# Shaping a nanobody against a GTP-binding protein from Myxococcia

The target was a GTP-binding protein from Myxococcia, or possibly one domain of it: MATVDLRRNVLVLKVVLTGPPAVGKSTRLEQLGEAGRSERFGSTLSGPTRMAALPLTSEREGRAVEVEVYEWHGAEKADIRAKGLFVGLDGLIYVADAREDRYVDTVGQLDYFVEVAGKSKVQRLPGLLVLGQMDEGFLRLPTLAPKLKGPTWSAKLEAPVDDAAPFVEAVRVFGEVMLARNL

The starting binder was a nanobody of 125 residues: QVQLVETGGGLVQAGGSLRLSCAASGRTSDIIAMAWFRQAPGTEREFVALIVGPSRKYYADSVKGRFVISRDNDKNMAYLQMNSLKSEDTAIYYCGAFEVLDITANLKFYGVNYWGQGTQVTVSS

Predicted starting complex, target first:
Amino acid sequence: MATVDLRRNVLVLKVVLTGPPAVGKSTRLEQLGEAGRSERFGSTLSGPTRMAALPLTSEREGRAVEVEVYEWHGAEKADIRAKGLFVGLDGLIYVADAREDRYVDTVGQLDYFVEVAGKSKVQRLPGLLVLGQMDEGFLRLPTLAPKLKGPTWSAKLEAPVDDAAPFVEAVRVFGEVMLARNL
Amino acid sequence: QVQLVETGGGLVQAGGSLRLSCAASGRTSDIIAMAWFRQAPGTEREFVALIVGPSRKYYADSVKGRFVISRDNDKNMAYLQMNSLKSEDTAIYYCGAFEVLDITANLKFYGVNYWGQGTQVTVSS
Repeated sequence: MATVDLRRNVLVLKVVLTGPPAVGKSTRLEQLGEAGRSERFGSTLSGPTRMAALPLTSEREGRAVEVEVYEWHGAEKADIRAKGLFVGLDGLIYVADAREDRYVDTVGQLDYFVEVAGKSKVQRLPGLLVLGQMDEGFLRLPTLAPKLKGPTWSAKLEAPVDDAAPFVEAVRVFGEVMLARNL
Repeated sequence: QVQLVETGGGLVQAGGSLRLSCAASGRTSDIIAMAWFRQAPGTEREFVALIVGPSRKYYADSVKGRFVISRDNDKNMAYLQMNSLKSEDTAIYYCGAFEVLDITANLKFYGVNYWGQGTQVTVSS
């Protein structure tokens, strides 16, 4: 039910995008919206939820497939709509920070996501791990990814936020991975 | 835990075509992508083509428009259709399988988890 939009006859892969503050999450989401489509969902106690969607070239059971990416800033542990946002997740996009002085925030925001979404659910969740800020920091994914526990990292990208193309393409790749594994 | 076996290599004249096959066996459920690489004598192994899931394809610039990668998920097979072959295409062709894709900012893919033994393609003039 939550994975099929019957009005558009589209199979929806639901993804959350999160990461520590000031890592370029909103810019990454805007890049997806420019390559596909974007929406803002209604006013909430935690503020509006932003979403971007990318179509895939693959079909399933005669339906077009779309990756819907919801931005989550992690502002509130008790936010019931944050928990509703995680219902029916097919994947996670996590944006990590190459700056060493942001390491605790990068690990901490993932730990918080695991806490809110549930450890056992997250252990089954495929992930796209994205590293930015490499011009300002020394951390790289071979060192950082083993410290980022919870999801199964199916794809990894090191790319600066100022070039949209690598990130948009990595999300398309990740969409194909989610489609192949979960359906 | 995954074995890859390439078939379909051989001798072909320039301008000709050849179709390579790669059969995956073992614990294939964790494979998310399959690829072809090649290595000519005295060179490093180079990327040729990648297929992610059922239909998302990437090609090296040197083969784009001439080679087509495809996949049959039901049979755990990947294929490389090579058309308009040139002498520069002479190489050992290796099948690779990915459980995790490492992507660079230049849209290069690496981190192959399993390799086949390779199949020789020789293009004569």

All the structures and outcomes here came from computation, and none was measured in an experiment. Residues are numbered sequentially along each chain, not by an antibody numbering scheme.

The site combined a target helix, running from Pro166 past Val177, with a neighbouring strand from Ala155 to Ala159 and nearby loops. The nanobody's CDR2 loop lay against the helix, CDR1 reached Val177, and CDR3 ran along the strand, bonding backbone to backbone. Each round made one swap in the parent sequence, meaning the best design up to that point, and was judged against it.

## CDR2 and the helix at Glu169

We began by changing the binder's tyrosine 58 to histidine. The tyrosine had hydrogen-bonded to the target's Glu169 and rested against both Glu169 and Val173. The swap was predicted to weaken binding. Histidine kept the hydrogen bond but lost the packing, and the binder's Ile103 also came off Val173. The smaller ring probably covered too little of the helix.

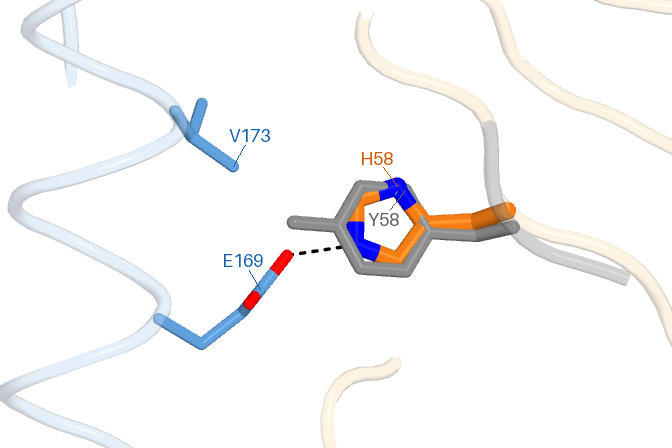
Tyrosine 58 to histidine beside Glu169 and Val173, with the old side chain in gray, the new one in orange and the target's residues in blue. These views use one predicted model apiece and draw its polar contacts as dashes; some don't hold up in repeat predictions, and the text doesn't count them.

Next came tyrosine 58 to tryptophan, again replacing the ring that met Glu169 and Val173. The modelled interaction got much weaker. Tryptophan still bonded to Glu169 and touched Val173, but it no longer packed against the glutamate. The binder's Val52 lost the target's Val173, and its Arg56 drew away from the target's Arg172, suggesting that the larger ring disturbed its neighbours.

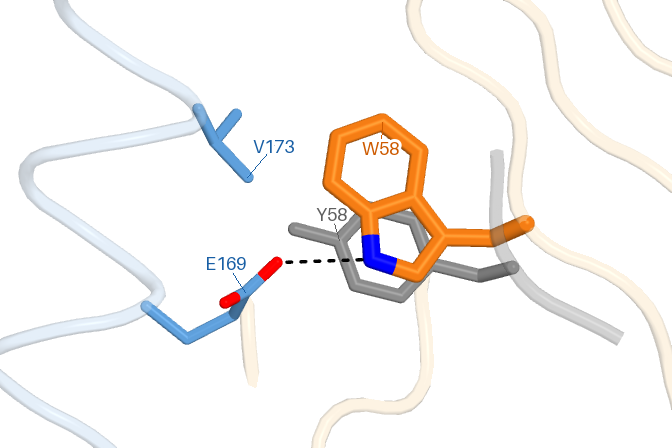
Tyrosine 58 to tryptophan, with the target's Glu169 and Val173.

Changing tyrosine 58 to phenylalanine removed only the hydroxyl that had bonded to Glu169. By the model, this design was far less likely to bind. The ring still lay against Glu169 and Val173, but the hydrogen bond was gone, and the binder's Arg56 and Ile103 lost some helix contacts. A carboxylate covered by a ring without a donor is probably costly.

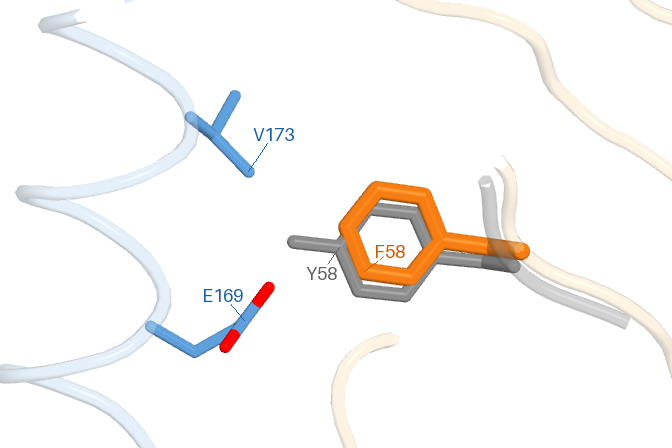
Tyrosine 58 to phenylalanine, shown near the target's Glu169 and Val173.

The swap of tyrosine 58 to arginine put a positive charge where the ring had faced Glu169 and Val173. It was predicted to bind much more weakly. Arginine found no lasting contact, let alone a salt bridge, and CDR3 lost some packing too. This position seemed to need a donor held on a ring of the right size, and tyrosine stayed.

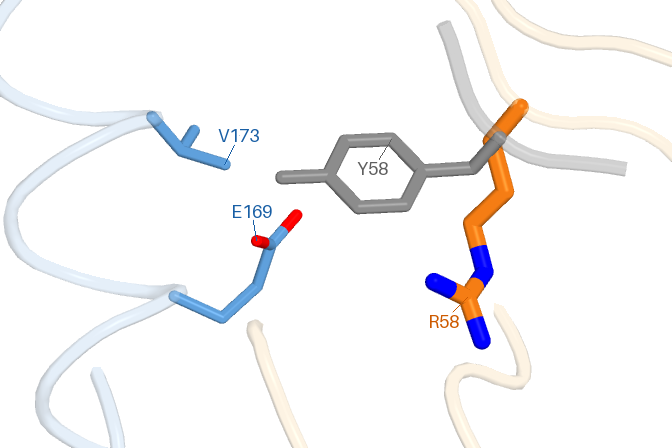
The target's Glu169 and Val173 around the swap of tyrosine 58 to arginine.

## CDR3 along the strand

In CDR3 we changed aspartate 102 to tyrosine. The aspartate had only grazed the target's Lys156. The modelled interaction got stronger, and this design became the parent sequence. Tyrosine lay against Lys156, while the binder's Arg56 gained a hydrogen bond to the target's Thr57. The gain may have come from the new packing or from removing a negative charge near the target's Glu158.

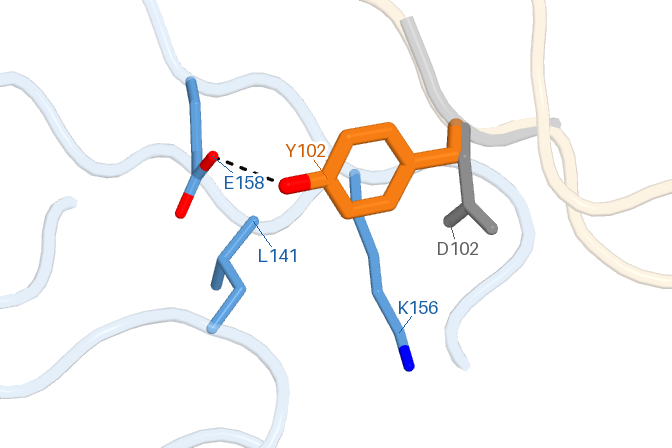
Aspartate 102 to tyrosine, with the target's Leu141, Lys156 and Glu158.

The following round took threonine 104 to tryptophan. Threonine had brushed the target's Leu157, Glu158 and Pro166. Binding was predicted to weaken, so threonine was retained. Tryptophan made only glancing contact with the target's Arg140 and Glu158, and apparently found no pocket to repay its bulk.

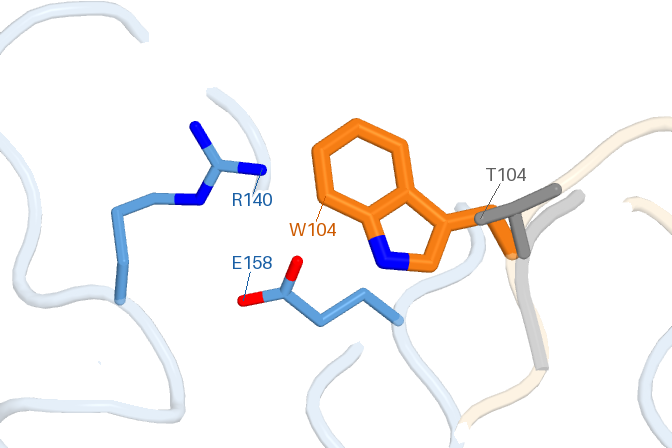
Threonine 104 to tryptophan, near the target's Arg140 and Glu158.

We then changed tyrosine 102 to threonine, replacing the ring that lay against Lys156. Predicted binding was about the same, and the parent sequence kept its tyrosine. Threonine only skimmed the target's Leu141 and Lys156, and the binder's Ile32 and Ala105 lost some packing. Since a small neutral residue did about as well, the earlier gain probably owed more to losing aspartate than to adding a ring.

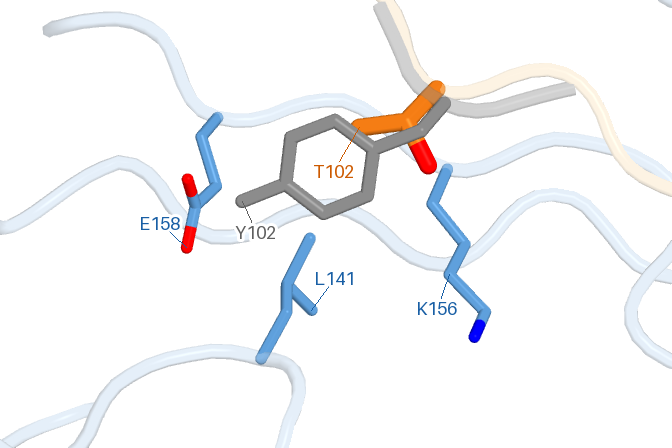
Tyrosine 102 to threonine, alongside the target's Leu141, Lys156 and Glu158.

Alanine 105 to serine altered a residue that sat against the target's Ala159 and shared a backbone hydrogen bond with Glu158. The modelled interaction hardly changed, and alanine remained. Serine kept both contacts, so the added hydroxyl seemed to be tolerated without contributing anything.

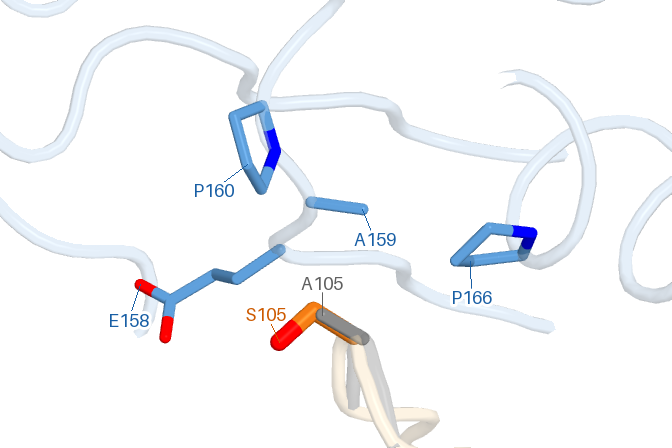
Alanine 105 to serine, with the target's Glu158, Ala159, Pro160 and Pro166.

## CDR1 and CDR2 around the helix

In CDR1, the swap was isoleucine 32 to valine. Isoleucine had been touching the target's Ser154 and Val177. The new design was predicted to bind more tightly and took over as the parent sequence. Valine held the same contacts, and the binder's Val100 now reached the target's Ala155. Trimming one carbon may have let CDR3 settle closer to the strand.

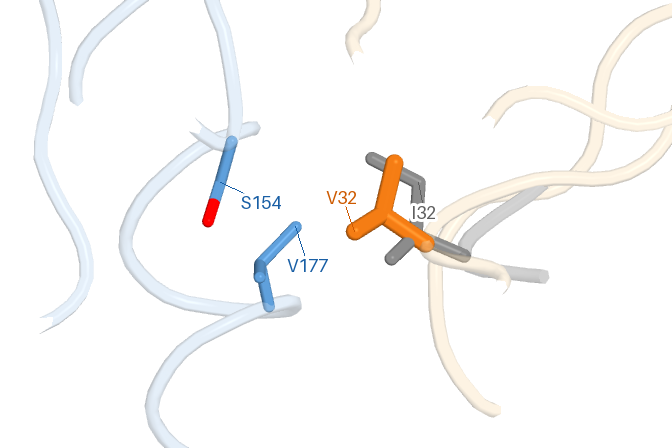
Isoleucine 32 to valine, beside the target's Ser154 and Val177.

Back in CDR2, we changed the binder's lysine 57 to threonine. The lysine had made no consistent contact with the target. By the model, the design was about as likely to bind as before, and the swap was not kept. Threonine made no steady contact either, as one would expect of a side chain outside the interface.

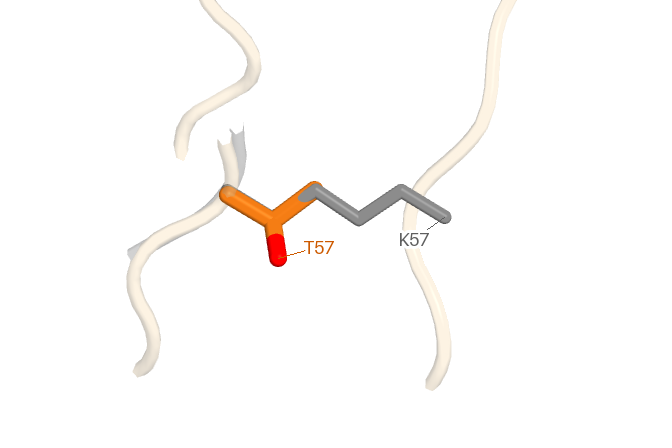
Lysine 57 to threonine, with no target residue near enough to be drawn.

Glycine 53 to alanine added a methyl group where the binder had made only faint contact with the target's Glu176. This was predicted to strengthen binding, and it entered the parent sequence. Alanine pressed against Glu176, and the binder's Ser55 gained hydrogen bonds to the target's Thr57 and Glu176, although Ile103 lost its contact with Val173. The methyl probably filled a small gap, and it may also have steadied the loop, since alanine restricts the backbone more than glycine does.

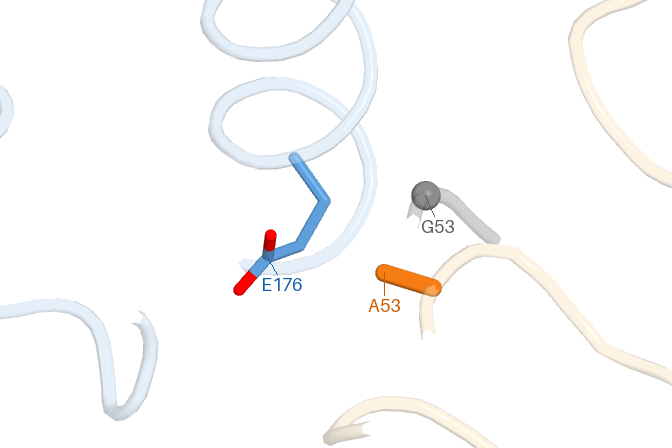
Glycine 53 to alanine, next to the target's Glu176.

## The two ends of the helix

We next changed leucine 107 to lysine in CDR3. Leucine had rested on the target's Pro166 and Glu169. The design became less likely to bind, by the model, and was set aside. Lysine formed no lasting contact despite the nearby glutamate. A flexible, charged chain probably favored water over the surface that leucine had covered.

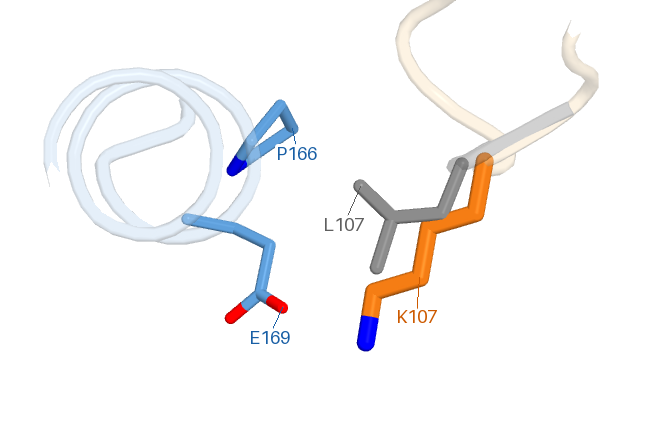
Leucine 107 to lysine, with the target's Pro166 and Glu169.

Toward the other end of the helix came valine 32 to leucine. In this parent sequence, valine sat against the target's Val177. The modelled interaction got weaker, so valine stayed. Leucine touched both Ser154 and Val177, but the binder's Val100 came off Ala155 and its Arg56 came off Val173. Like isoleucine, leucine may have been a little too large to let the neighbouring loops sit snugly.

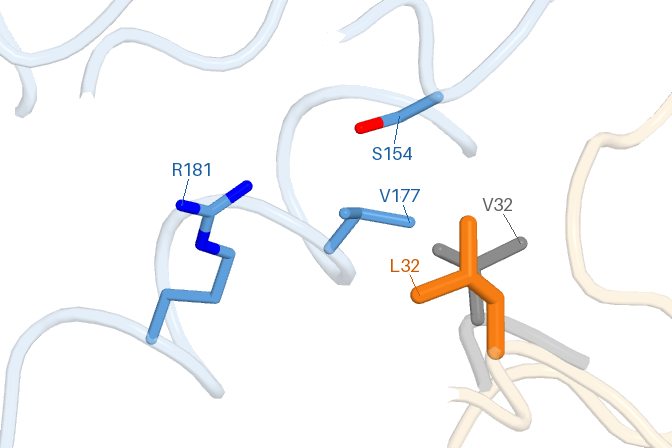
Valine 32 to leucine, among the target's Ser154, Val177 and Arg181.

## Where CDR2 and CDR3 meet the helix and strand

Leucine 101 to isoleucine changed a residue whose backbone hydrogen-bonded to that of the target's Ser154 and Lys156. Predicted binding held roughly level, and leucine was kept. The backbone bonds survived. Elsewhere the binder's Ser55, Val100 and Ile103 gained contacts while Arg56 lost its packing against Val173. A side chain of equal size apparently left the strand pairing undisturbed.

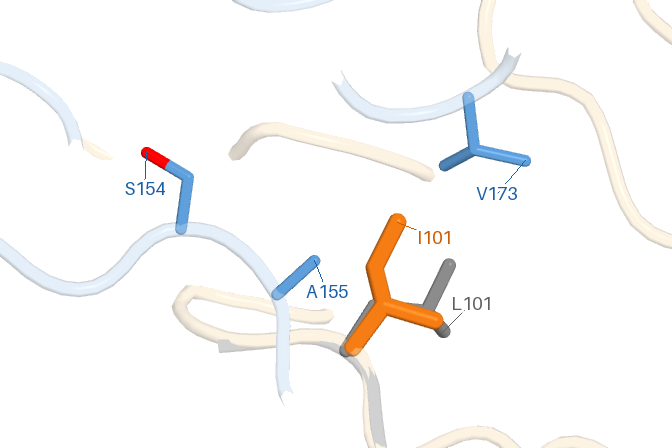
Leucine 101 to isoleucine, with the target's Ser154, Ala155 and Val173.

In CDR2 we changed valine 52 to tyrosine, where the valine had leaned on the target's Val173. The swap was predicted to weaken binding greatly and was dropped. Tyrosine bonded to Glu169 and spread across Glu169, Arg172, Val173 and Glu176. However, the binder's Ser55 lost its hydrogen bonds to the target's Ser58 and Glu176, and Arg56 stopped packing against Arg172. The ring probably made its many contacts by displacing the rest of the loop.

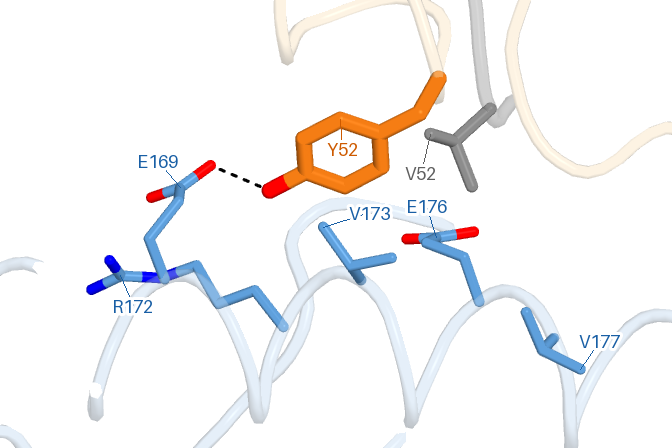
Valine 52 to tyrosine, facing the target's Glu169, Arg172, Val173, Glu176 and Val177.

Another round changed leucine 107 to tyrosine, again at the contact with the target's Pro166 and Glu169. This design was predicted to bind more weakly, and leucine stayed. Tyrosine preserved the packing and added a hydrogen bond to the backbone of the target's Ala165, so the contacts did not explain the loss.

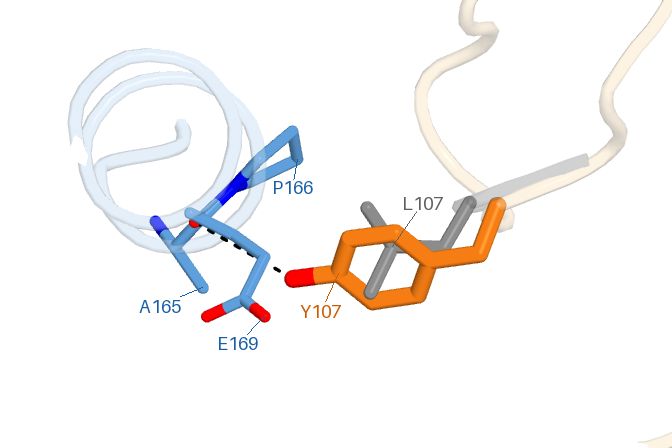
Leucine 107 to tyrosine, near the target's Ala165, Pro166 and Glu169.

We also changed leucine 101 to tryptophan, at the residue paired through its backbone with the target's Ser154 and Lys156. By the model, the design was far less likely to bind, and it was not carried forward. The complex could not be placed with confidence, so no new contacts could be trusted. The large ring may not have fitted between strand and helix, where leucine and isoleucine both had.

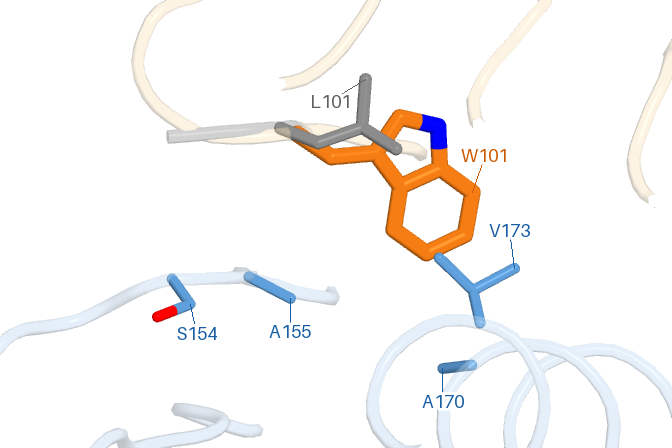
Leucine 101 to tryptophan, with the target's Ser154, Ala155, Ala170 and Val173.

## The assembled interface

The best design overall had this sequence: QVQLVETGGGLVQAGGSLRLSCAASGRTSDIVAMAWFRQAPGTEREFVALIVAPSRKYYADSVKGRFVISRDNDKNMAYLQMNSLKSEDTAIYYCGAFEVLYITANLKFYGVNYWGQGTQVTVSS

It carried three swaps: isoleucine 32 to valine, glycine 53 to alanine and aspartate 102 to tyrosine. It was predicted to bind much more tightly than the starting nanobody, and its interface was modelled with confidence.

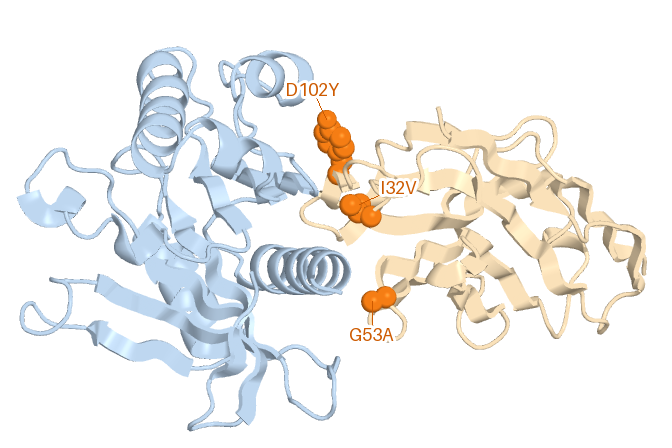
The whole final complex, with the target in pale blue, the binder in pale orange and the side chains that differ from the start as orange spheres.

## What this target wants from a binder

On the helix, the predictions favored tyrosine at binder position 58, where it both bonded to Glu169 and covered Val173. Small side chains suited the positions around it: valine at 52 against Val173, alanine at 53 against Glu176 and valine at 32 against Val177. Leucine at 107 was preferred over Pro166 and Glu169. The binder's Arg56 formed a salt bridge with Glu169, and its Ser55 bonded to the target's Thr57, Ser58 and Glu176, although neither was tested by a swap.

Along the strand, the modelled interface rested on backbone hydrogen bonds from binder positions 101, 103 and 105. The predictions favored leucine or isoleucine at 101, a neutral residue such as tyrosine or threonine at 102, and either alanine or serine at 105.

They argued against large rings at binder positions 52, 101, 104 and 107, against aspartate at 102, and against trading the packing at 58 or 107 for a positive charge. Above all, they favored side chains that fitted without disturbing their neighbours over those that simply touched more of the target.